The target is a DUF1493 domain-containing protein from Hymenobacter sp. CRA2, and the binder is a 67-residue minibinder. The structures and the outcomes described here were all computed, not measured, so every statement about binding is a prediction drawn from models.

Target sequence: MLLAVETHFPSAPRISWSSFQLFVAAQTSCETTVLTTEASVEEDMGVTGMEAEDLVKDLAVRFGIDVSGFVYEDYFYPEPHLFLDYSRYRIKPLKLGDLYQAALTGRLV

Starting binder sequence: ESKVQRILRRLMRKVNKKHSREKRFGIQKAFNEFLMEAKEERGGIDIDDFTEEEVEEIFERAVRLFN

Computed backbone of the complex, before any changes:
């Protein structure tokens, strides 16, 4: 009876979730309990406006992500300013898991 | 950029981490209203004539409305 040599499939992602999560926690000062794959970056993490722009730029530099096609205004309210009318803005959901996938693939759209 | 805008940005960043989206929108709306009320109480002064402490007090009043 020949024993089958089990091929080792790479099961670990290039960037671990925990290392990604720790970087995001450092950049946003969010508690790690908030930082789940299903967390909405805007609604659950409270990251919007200039902070959101900074987070995406920092992720792009840290993890080599092409963000040239990413439209911030589709996903984040503008930086808070006097008399901002939030009802004039409709944003799409963006989850932390989506950012993690973008870090793994190298592209955020 | 005005002093009031700089202070608002700093304070809202903290609020955005602590409150639901609806409360965050309400707090900023209340702050706008209370700031204009305070401006009129002083005969329509320039909003940048408020001290940082006065602006922070107005903002905390708005936050307390949503506690």
């Amino acid at each position: 009876m020949l024993l089958a040599v089990e091929t080792h499939f790479p099961s670990a992602p290039r960037i671990s979730w925990s290392s990604f999560q720790l970087f995001v926690a450092a950049q946003t000062s969010c508690e790690t309990t908030v930082l789940t794959t299903e967390a909405s970056v805007e609604e659950d993490m409270g990251v919007t406006g200039m902070e959101a722009e900074d987070l995406v730029k920092d992720l792009a530099v840290r993890f080599g992500i092409d963000v040239s096609g990413f439209v911030y205004e589709d996903y984040f309210y503008p930086e808070p300013h006097l008399f901002l009318d939030y009802s004039r803005y409709r944003i799409k959901p963006l989850k932390l898991g989506d950012l993690y996938q973008a870090a793994l693939t190298g592209r955020l759209v | 950029e005005s002093k009031v805008q700089r202070i608002l940005r700093r304070l809202m960043r903290k609020v955005n981490k602590k409150h639901s989206r609806e409360k965050r929108f309400g707090i900023q709306k209340a702050f706008n209203e209370f700031l204009m009320e305070a401006k009129e109480e002083r005969g329509g002064i320039d909003i940048d004539d408020f001290t940082e402490e006065e602006v922070e007090e107005i903002f905390e009043r708005a936050v307390r409305l949503f506690n």

The first design carried R9S on helix 1 of the binder, and its predicted affinity increased relative to the starting design. R9 had packed against the target's E79 and formed a salt bridge with it. S9 gave up that charge pairing but kept an H-bond to E79. A small polar side chain may be enough at this spot, though the contacts alone don't show why losing a salt bridge should help. R9S was carried forward as the new reference.

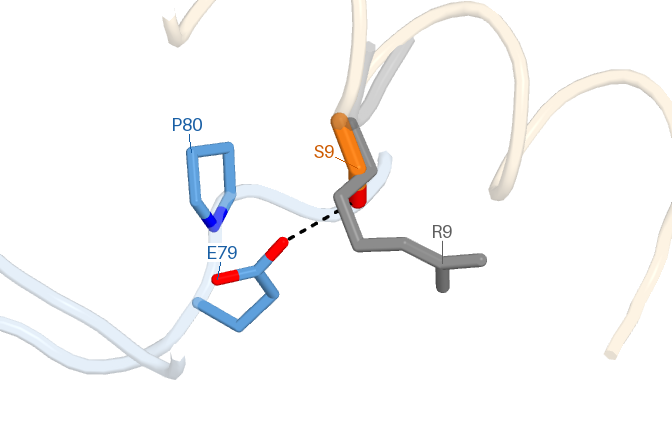
R9S on the binder, with target residues E79 and P80; the old side chain is gray, the new one orange and the target's residues blue. Dashes in these pictures mark polar contacts in a single prediction; only those that persist from model to model count as bonds in the text.

Next came Q28H, on helix 2 of the binder. Relative to the reference, it was predicted to strengthen the association with the target. Q28 had made H-bonds to the backbone of H81 and to Y86, and packed on Y86. H28 kept the backbone H-bond and the packing, lost the H-bond to Y86 and added packing on L84. Elsewhere, the binder's L35 lost its contact with L82. The aromatic ring of histidine probably suits this mixed surface, since it can pack and H-bond at once. With Q28H added, this design became the reference.

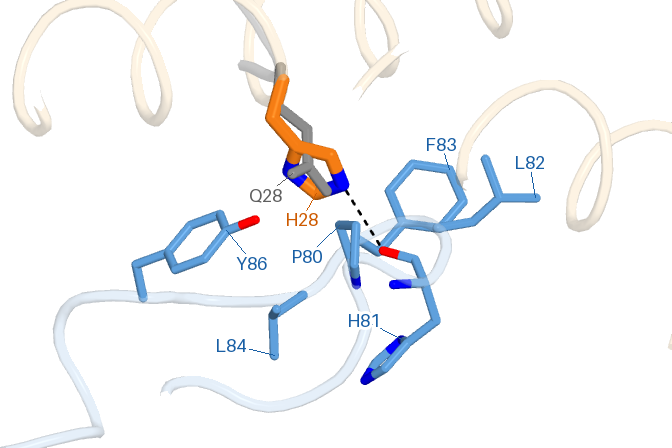
Q28H on the binder, with target residues P80, H81, L82, F83, L84 and Y86.

K17R, near the end of helix 1, was predicted to render the binder less potent at binding the target. K17 had packed on the target's T28 and C30 while forming a salt bridge with E51. R17 kept the salt bridge and gained H-bonds to the backbone of T28 and G46, but the packing on T28 and C30 was gone. Both residues are positively charged, so charge can't explain the difference; the larger arginine may simply fit less well here. The reference kept its lysine.

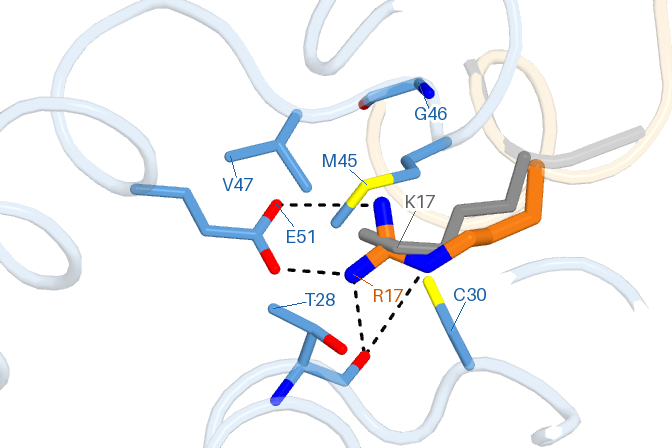
K17R on the binder, with target residues T28, C30, M45, G46, V47 and E51.

Consider R24Q, on helix 2. Relative to the reference, the predicted affinity of this binder for the target was lowered. R24 had formed a salt bridge with the target's E42 and an H-bond to that residue's backbone. Q24 made no lasting contact with the target at all, and K17 also lost its packing on T28. Glutamine is polar but uncharged, so the likeliest cost was the lost attraction to an acidic residue. R24 stayed in the reference.

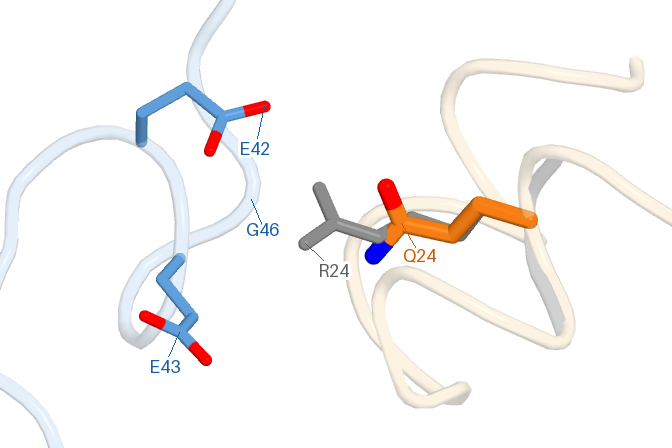
R24Q on the binder, with target residues E42, E43 and G46.

K17L returned to the position near the end of helix 1, and this variant's engagement with the target was predicted to fade sharply. In place of a lysine that packed on T28 and C30 and paired with E51, L17 made only marginal contact with T28 and M45. H28 picked up packing on the target's P80, while Q5 lost an H-bond to that residue's backbone. Leucine can't answer the negative charge of E51, which probably explains much of the drop. It was also a much larger drop than the one for K17R, which kept the charge. The reference was unchanged.

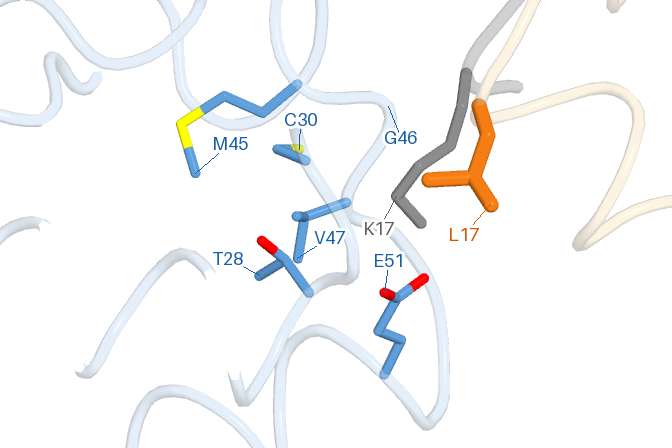
K17L on the binder, with target residues T28, C30, M45, G46, V47 and E51.

One position earlier on helix 1, N16P gave a predicted affinity far below that of the reference. N16 had packed on the target's G46, and P16 held no lasting contact. K17 lost its packing on T28, although H28 gained packing on P80 and an H-bond to Y86, and L35 packed on L82 again. Proline tends to disrupt helices, so the damage may have come from the binder's own shape more than from one missing contact. The mutation was dropped.

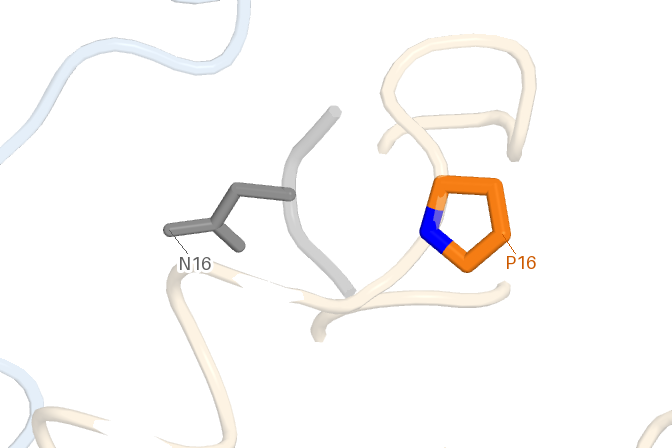
N16P on the binder, with the old binder laid onto the new pose; no target residue is close enough to be drawn.

N16Q tried a gentler change at the same place. Relative to the reference, it was predicted to weaken the association with the target. Q16 still packed on G46 and even added an H-bond to its backbone, so the contact list looked slightly richer than before. The contacts don't explain the result. One possibility is that the longer side chain is harder to accommodate beside G46. Asparagine remained in the reference.

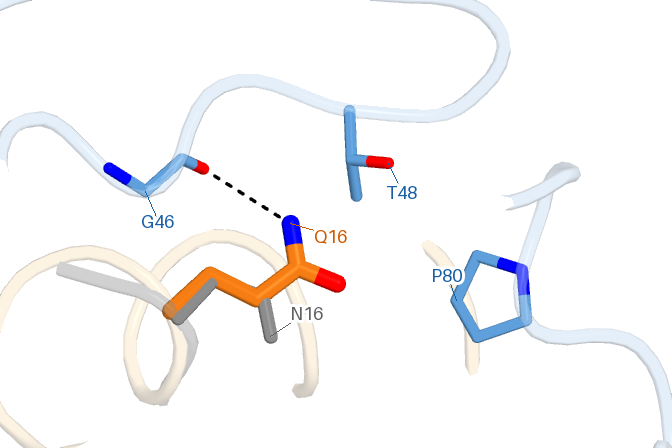
N16Q on the binder, with target residues G46, T48 and P80.

F25L, on helix 2, was predicted to render the binder less potent at binding the target. F25 had packed on two of the target's aromatic residues, Y77 and Y86, and L25 reached only Y86. Several contacts appeared elsewhere: S9 made an H-bond to the backbone of P80, and H28 packed on P80 and made an H-bond to Y86. K17, however, lost its packing on T28. Swapping a flat aromatic ring for a smaller aliphatic side chain probably cost useful contact with the tyrosines. F25 was retained.

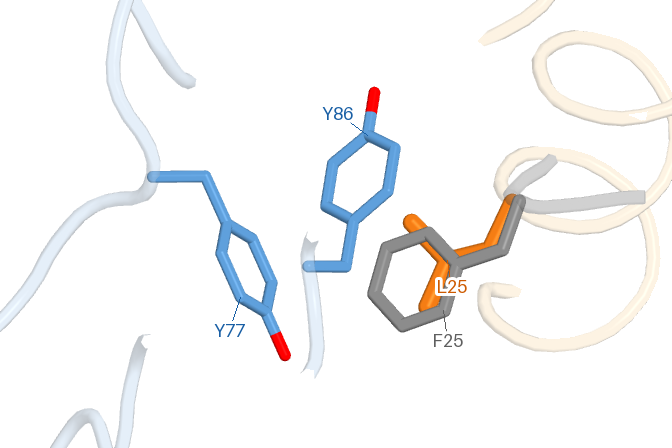
F25L on the binder, with target residues Y77 and Y86.

Consider R21I/R24Q/F31A/L35V, four mutations along helix 2. Relative to the reference, the predicted affinity of this binder for the target was lowered by a wide margin. In the reference, R21 formed salt bridges with E42 and E43 and packed on E43 and Y77, R24 paired with E42, F31 packed on L82, and L35 lay at the edge of L82. The model of the variant was too uncertain for its new contacts to be read. The set removed two positive charges and trimmed two hydrophobic side chains, a plausible recipe for a weaker interface, but the individual shares can't be separated. None of the four was kept.

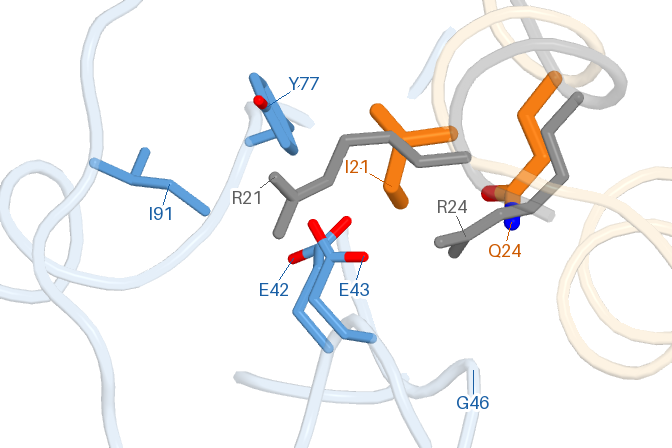
R21I and R24Q on the binder, with target residues E42, E43, G46, Y77 and I91.

The S9Y/M12L/R13K/H28W variant changed three positions on helix 1 and one on helix 2, and its engagement with the target was predicted to fade. Y9 left E79 and packed on M50 and E51. L12 still packed on P80, as M12 had. K13 packed on E51 but lost the salt bridge R13 had made. W28 packed on P80, L82 and Y86 and made an H-bond to the backbone of L84, in place of H28's H-bond to the backbone of H81. Around them, V4 lost its contact with L82 and Q5 its contacts with P80 and H81, while R21, L35 and I47 gained some. The bulkier side chains may have disturbed their neighbors, but no single mutation can be blamed. The reference stood.

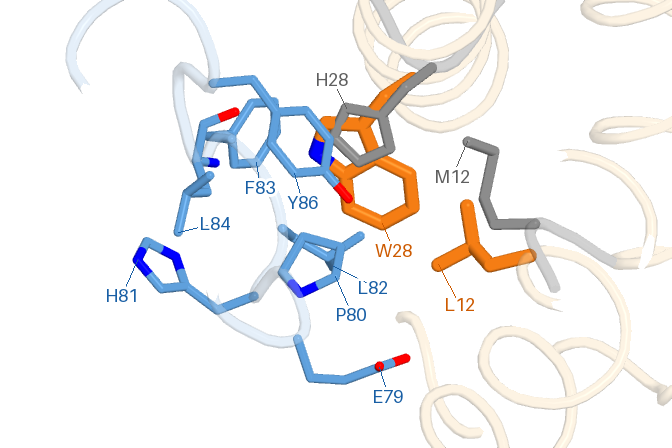
H28W and M12L on the binder, with target residues E79, P80, H81, L82, F83, L84 and Y86.

Q5D, near the start of helix 1, gave a predicted affinity that increased relative to the reference. Q5 had packed on the target's H81 and made H-bonds to the backbone of P80 and L82. D5 kept the packing and the H-bond to L82 but let go of P80. Meanwhile S9 packed on E79, and N32 and L35 both packed on L82. A negative charge beside a histidine may be favorable, and the shorter side chain may sit more neatly. Q5D joined the reference.

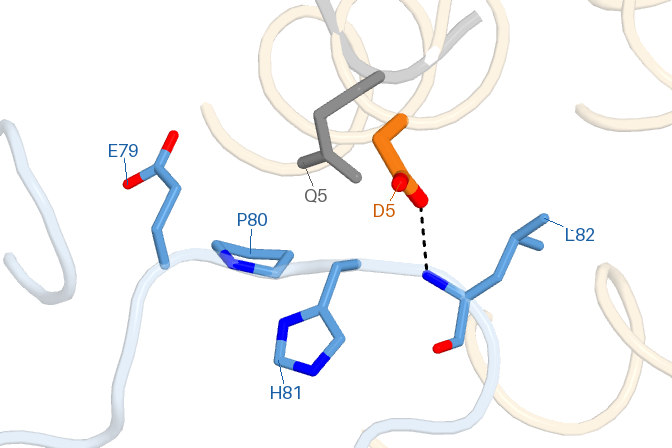
Q5D on the binder, with target residues E79, P80, H81 and L82.

H28Y revisited the middle of helix 2. Relative to the reference, it was predicted to weaken the association with the target. H28 had made an H-bond to the backbone of H81 and packed on L84 and Y86. Y28 did all of that, and also packed on H81 and made H-bonds to the backbone of F83 and L84. More contacts did not bring a better prediction, and the contact list doesn't say why; tyrosine's extra size may carry a cost. Histidine stayed.

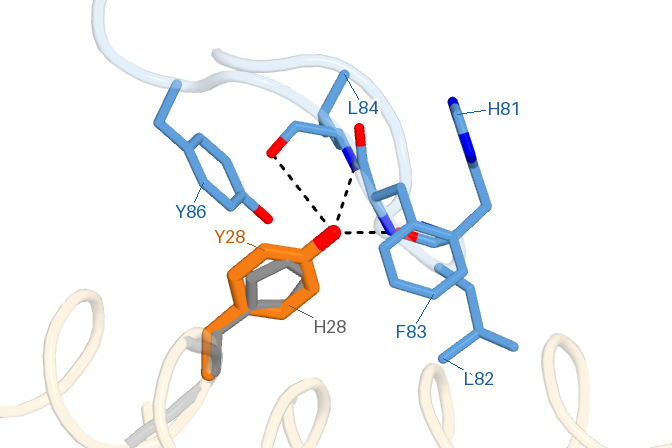
H28Y on the binder, with target residues H81, L82, F83, L84 and Y86.

The combination V4I/R13M/R24W/N32F was predicted to render the binder less potent at binding the target. I4 touched L82 only lightly, where V4 had packed on it. M13 exchanged E51 for T48 and P80. W24 packed on P80 and Y86 but gave up R24's salt bridge with E42 and its backbone H-bonds to E42 and E43. F32 still packed on L82 and F83, without N32's H-bond to the backbone of F83. R21 also lost its salt bridge with E43. Replacing two arginines near acidic residues with uncharged side chains probably hurt, though the four effects can't be told apart. The reference held.

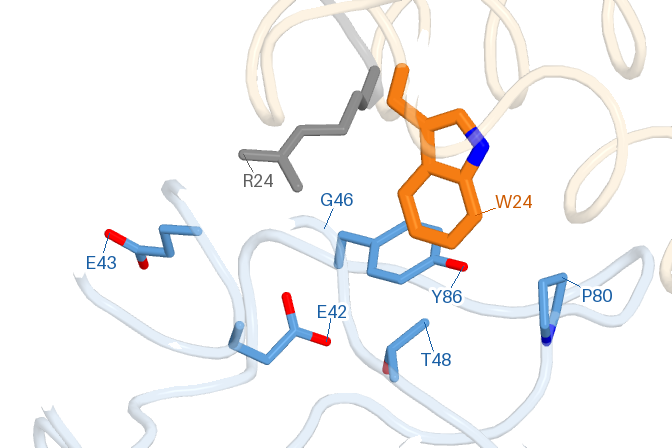
R24W on the binder, with target residues E42, E43, G46, T48, P80 and Y86.

Consider N32T alone, on helix 2. Relative to the reference, the predicted affinity of this binder for the target was neither raised nor lowered. T32 packed on L82 and F83 just as N32 had, and its H-bond went to the backbone of L82 instead of F83. H28 gained packing on P80 and an H-bond to Y86, while V4 and L8 lost their contacts with L82. The two side chains are similar in size and both polar, which fits the near tie. The mutation was not carried forward.

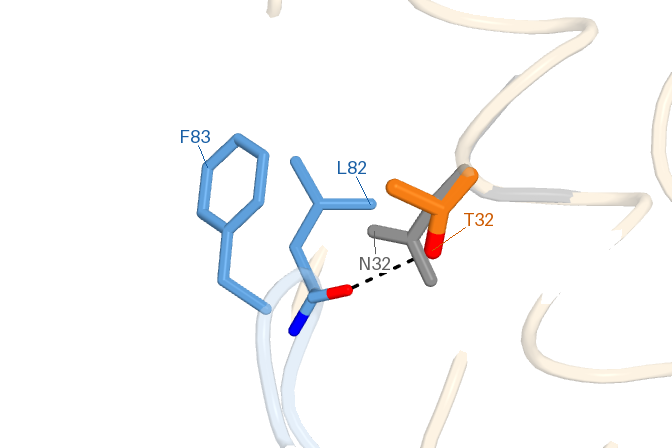
N32T on the binder, with target residues L82 and F83.

The E60A variant changed helix 3, and its engagement with the target was predicted to remain steady. Neither E60 nor A60 made any lasting contact with the target, so a neutral result is unsurprising. The reference kept E60.

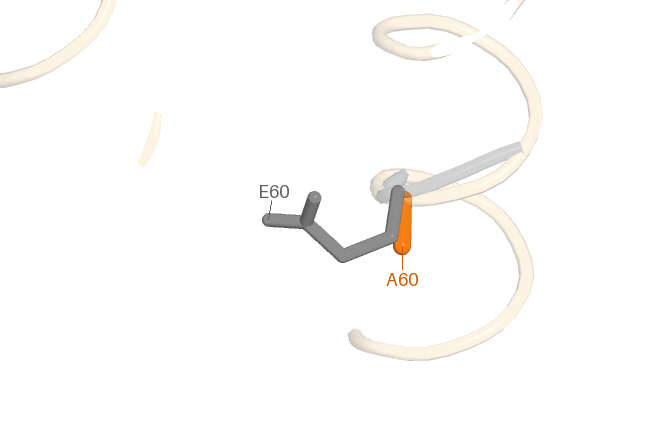
E60A on the binder; no target residue is close enough to be drawn.

E1Q, in the loop at the start of the binder, gave a predicted affinity that matched the reference. Neither side chain held a lasting contact with the target. The one change noted elsewhere was an H-bond from K17 to the backbone of T28, which evidently made little difference. E1 stayed in place.

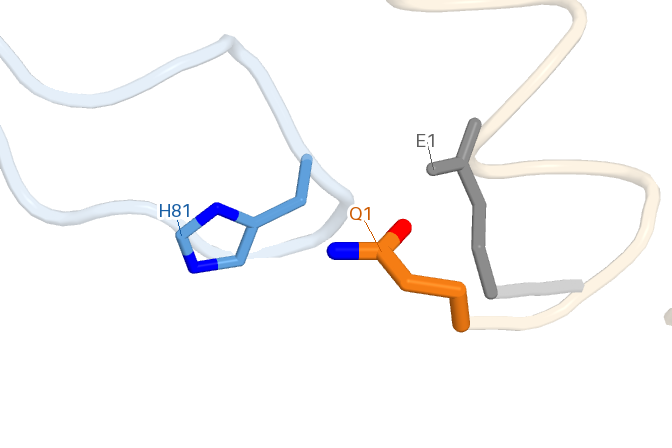
E1Q on the binder, with target residue H81.

R6Q/H19F/F25H/N32T combined mutations on helix 1, the loop after it and helix 2. Relative to the reference, the set was predicted to strengthen the association with the target. Positions 6 and 19 made no lasting contact with the target before or after. H25 packed on Y77 and Y86, as F25 had, so an aromatic ring was preserved there. T32 kept its packing on L82 and F83 but lost the backbone H-bond, and V4 and L8 again lost L82. N32T had been neutral alone, so the gain probably came from the other mutations or from the combination; the contacts don't show which. All four entered the reference.

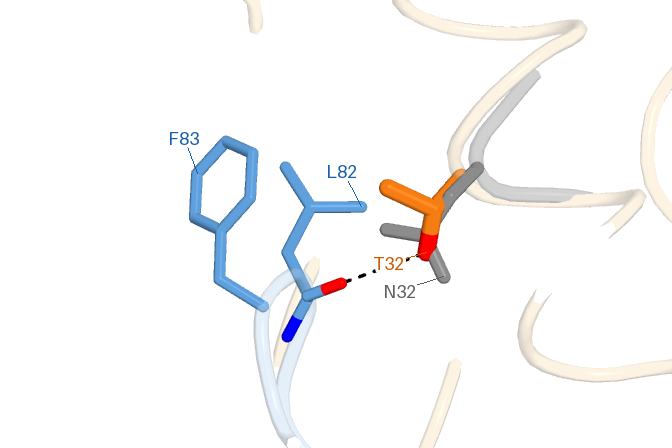
N32T on the binder, shown from the four-mutation design, with target residues L82 and F83.

L8F, on helix 1, was predicted to render the binder less potent at binding the target. L8 had packed on H81, and F8 packed on both H81 and P80. H28 gained packing on P80 and H-bonds to Y86 and the backbone of L82. The added contacts don't account for the decline; the larger ring may crowd this part of the interface. L8 was kept.

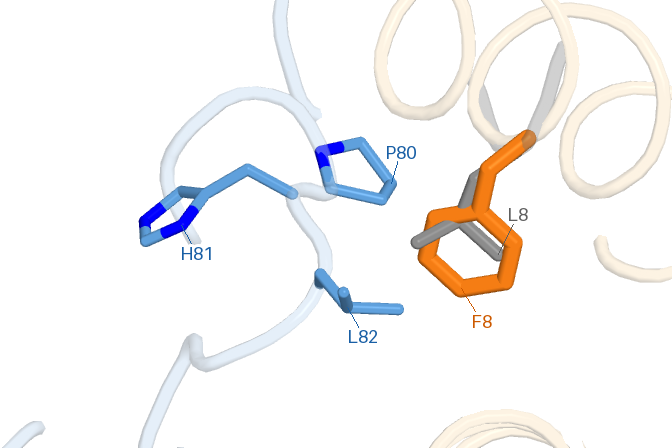
L8F on the binder, with target residues P80, H81 and L82.

The overall best was therefore the design that added R6Q/H19F/F25H/N32T to R9S, Q28H and Q5D. Its predicted affinity was far above that of the starting binder, and its modelled interface was confident.

Final binder sequence: ESKVDQILSRLMRKVNKKFSREKRHGIHKAFTEFLMEAKEERGGIDIDDFTEEEVEEIFERAVRLFN

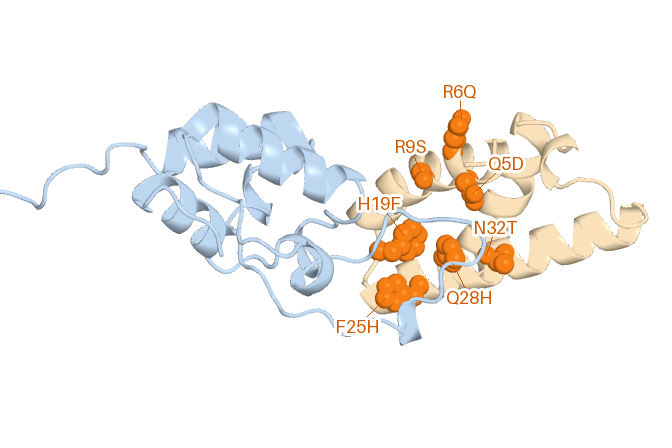
The whole final complex, with the target in pale blue, the binder in pale orange and the side chains that differ from the start as orange spheres.

What does this target want from a binder? The predictions favor positive charge facing its acidic patch. K17 pairs with E51, and lysine did better there than arginine and much better than leucine. R24 pairs with E42, and glutamine at that position was worse. R21 pairs with E42 and E43, but it was only changed within a group, so its own importance is less certain.

Around Y77 and Y86, the predictions favor an aromatic residue at position 25: leucine was worse, while histidine was accepted within a successful set. At position 28, histidine was favored over glutamine and tyrosine; tryptophan appeared only in a weaker combination. Near H81 and E79, the favored side chains were small and polar or acidic: D5 over glutamine and S9 over arginine. L8, M12, F31, L35 and M36 supply hydrophobic contact with the stretch from P80 to F83, and phenylalanine at position 8 was one step too large. Position 32 tolerates asparagine or threonine equally.

The things to avoid are uncharged replacements at 17 and 24, proline at 16, and added bulk on the assumption that more contacts mean better binding. N16Q, H28Y and L8F all gained contacts and were still predicted to be worse.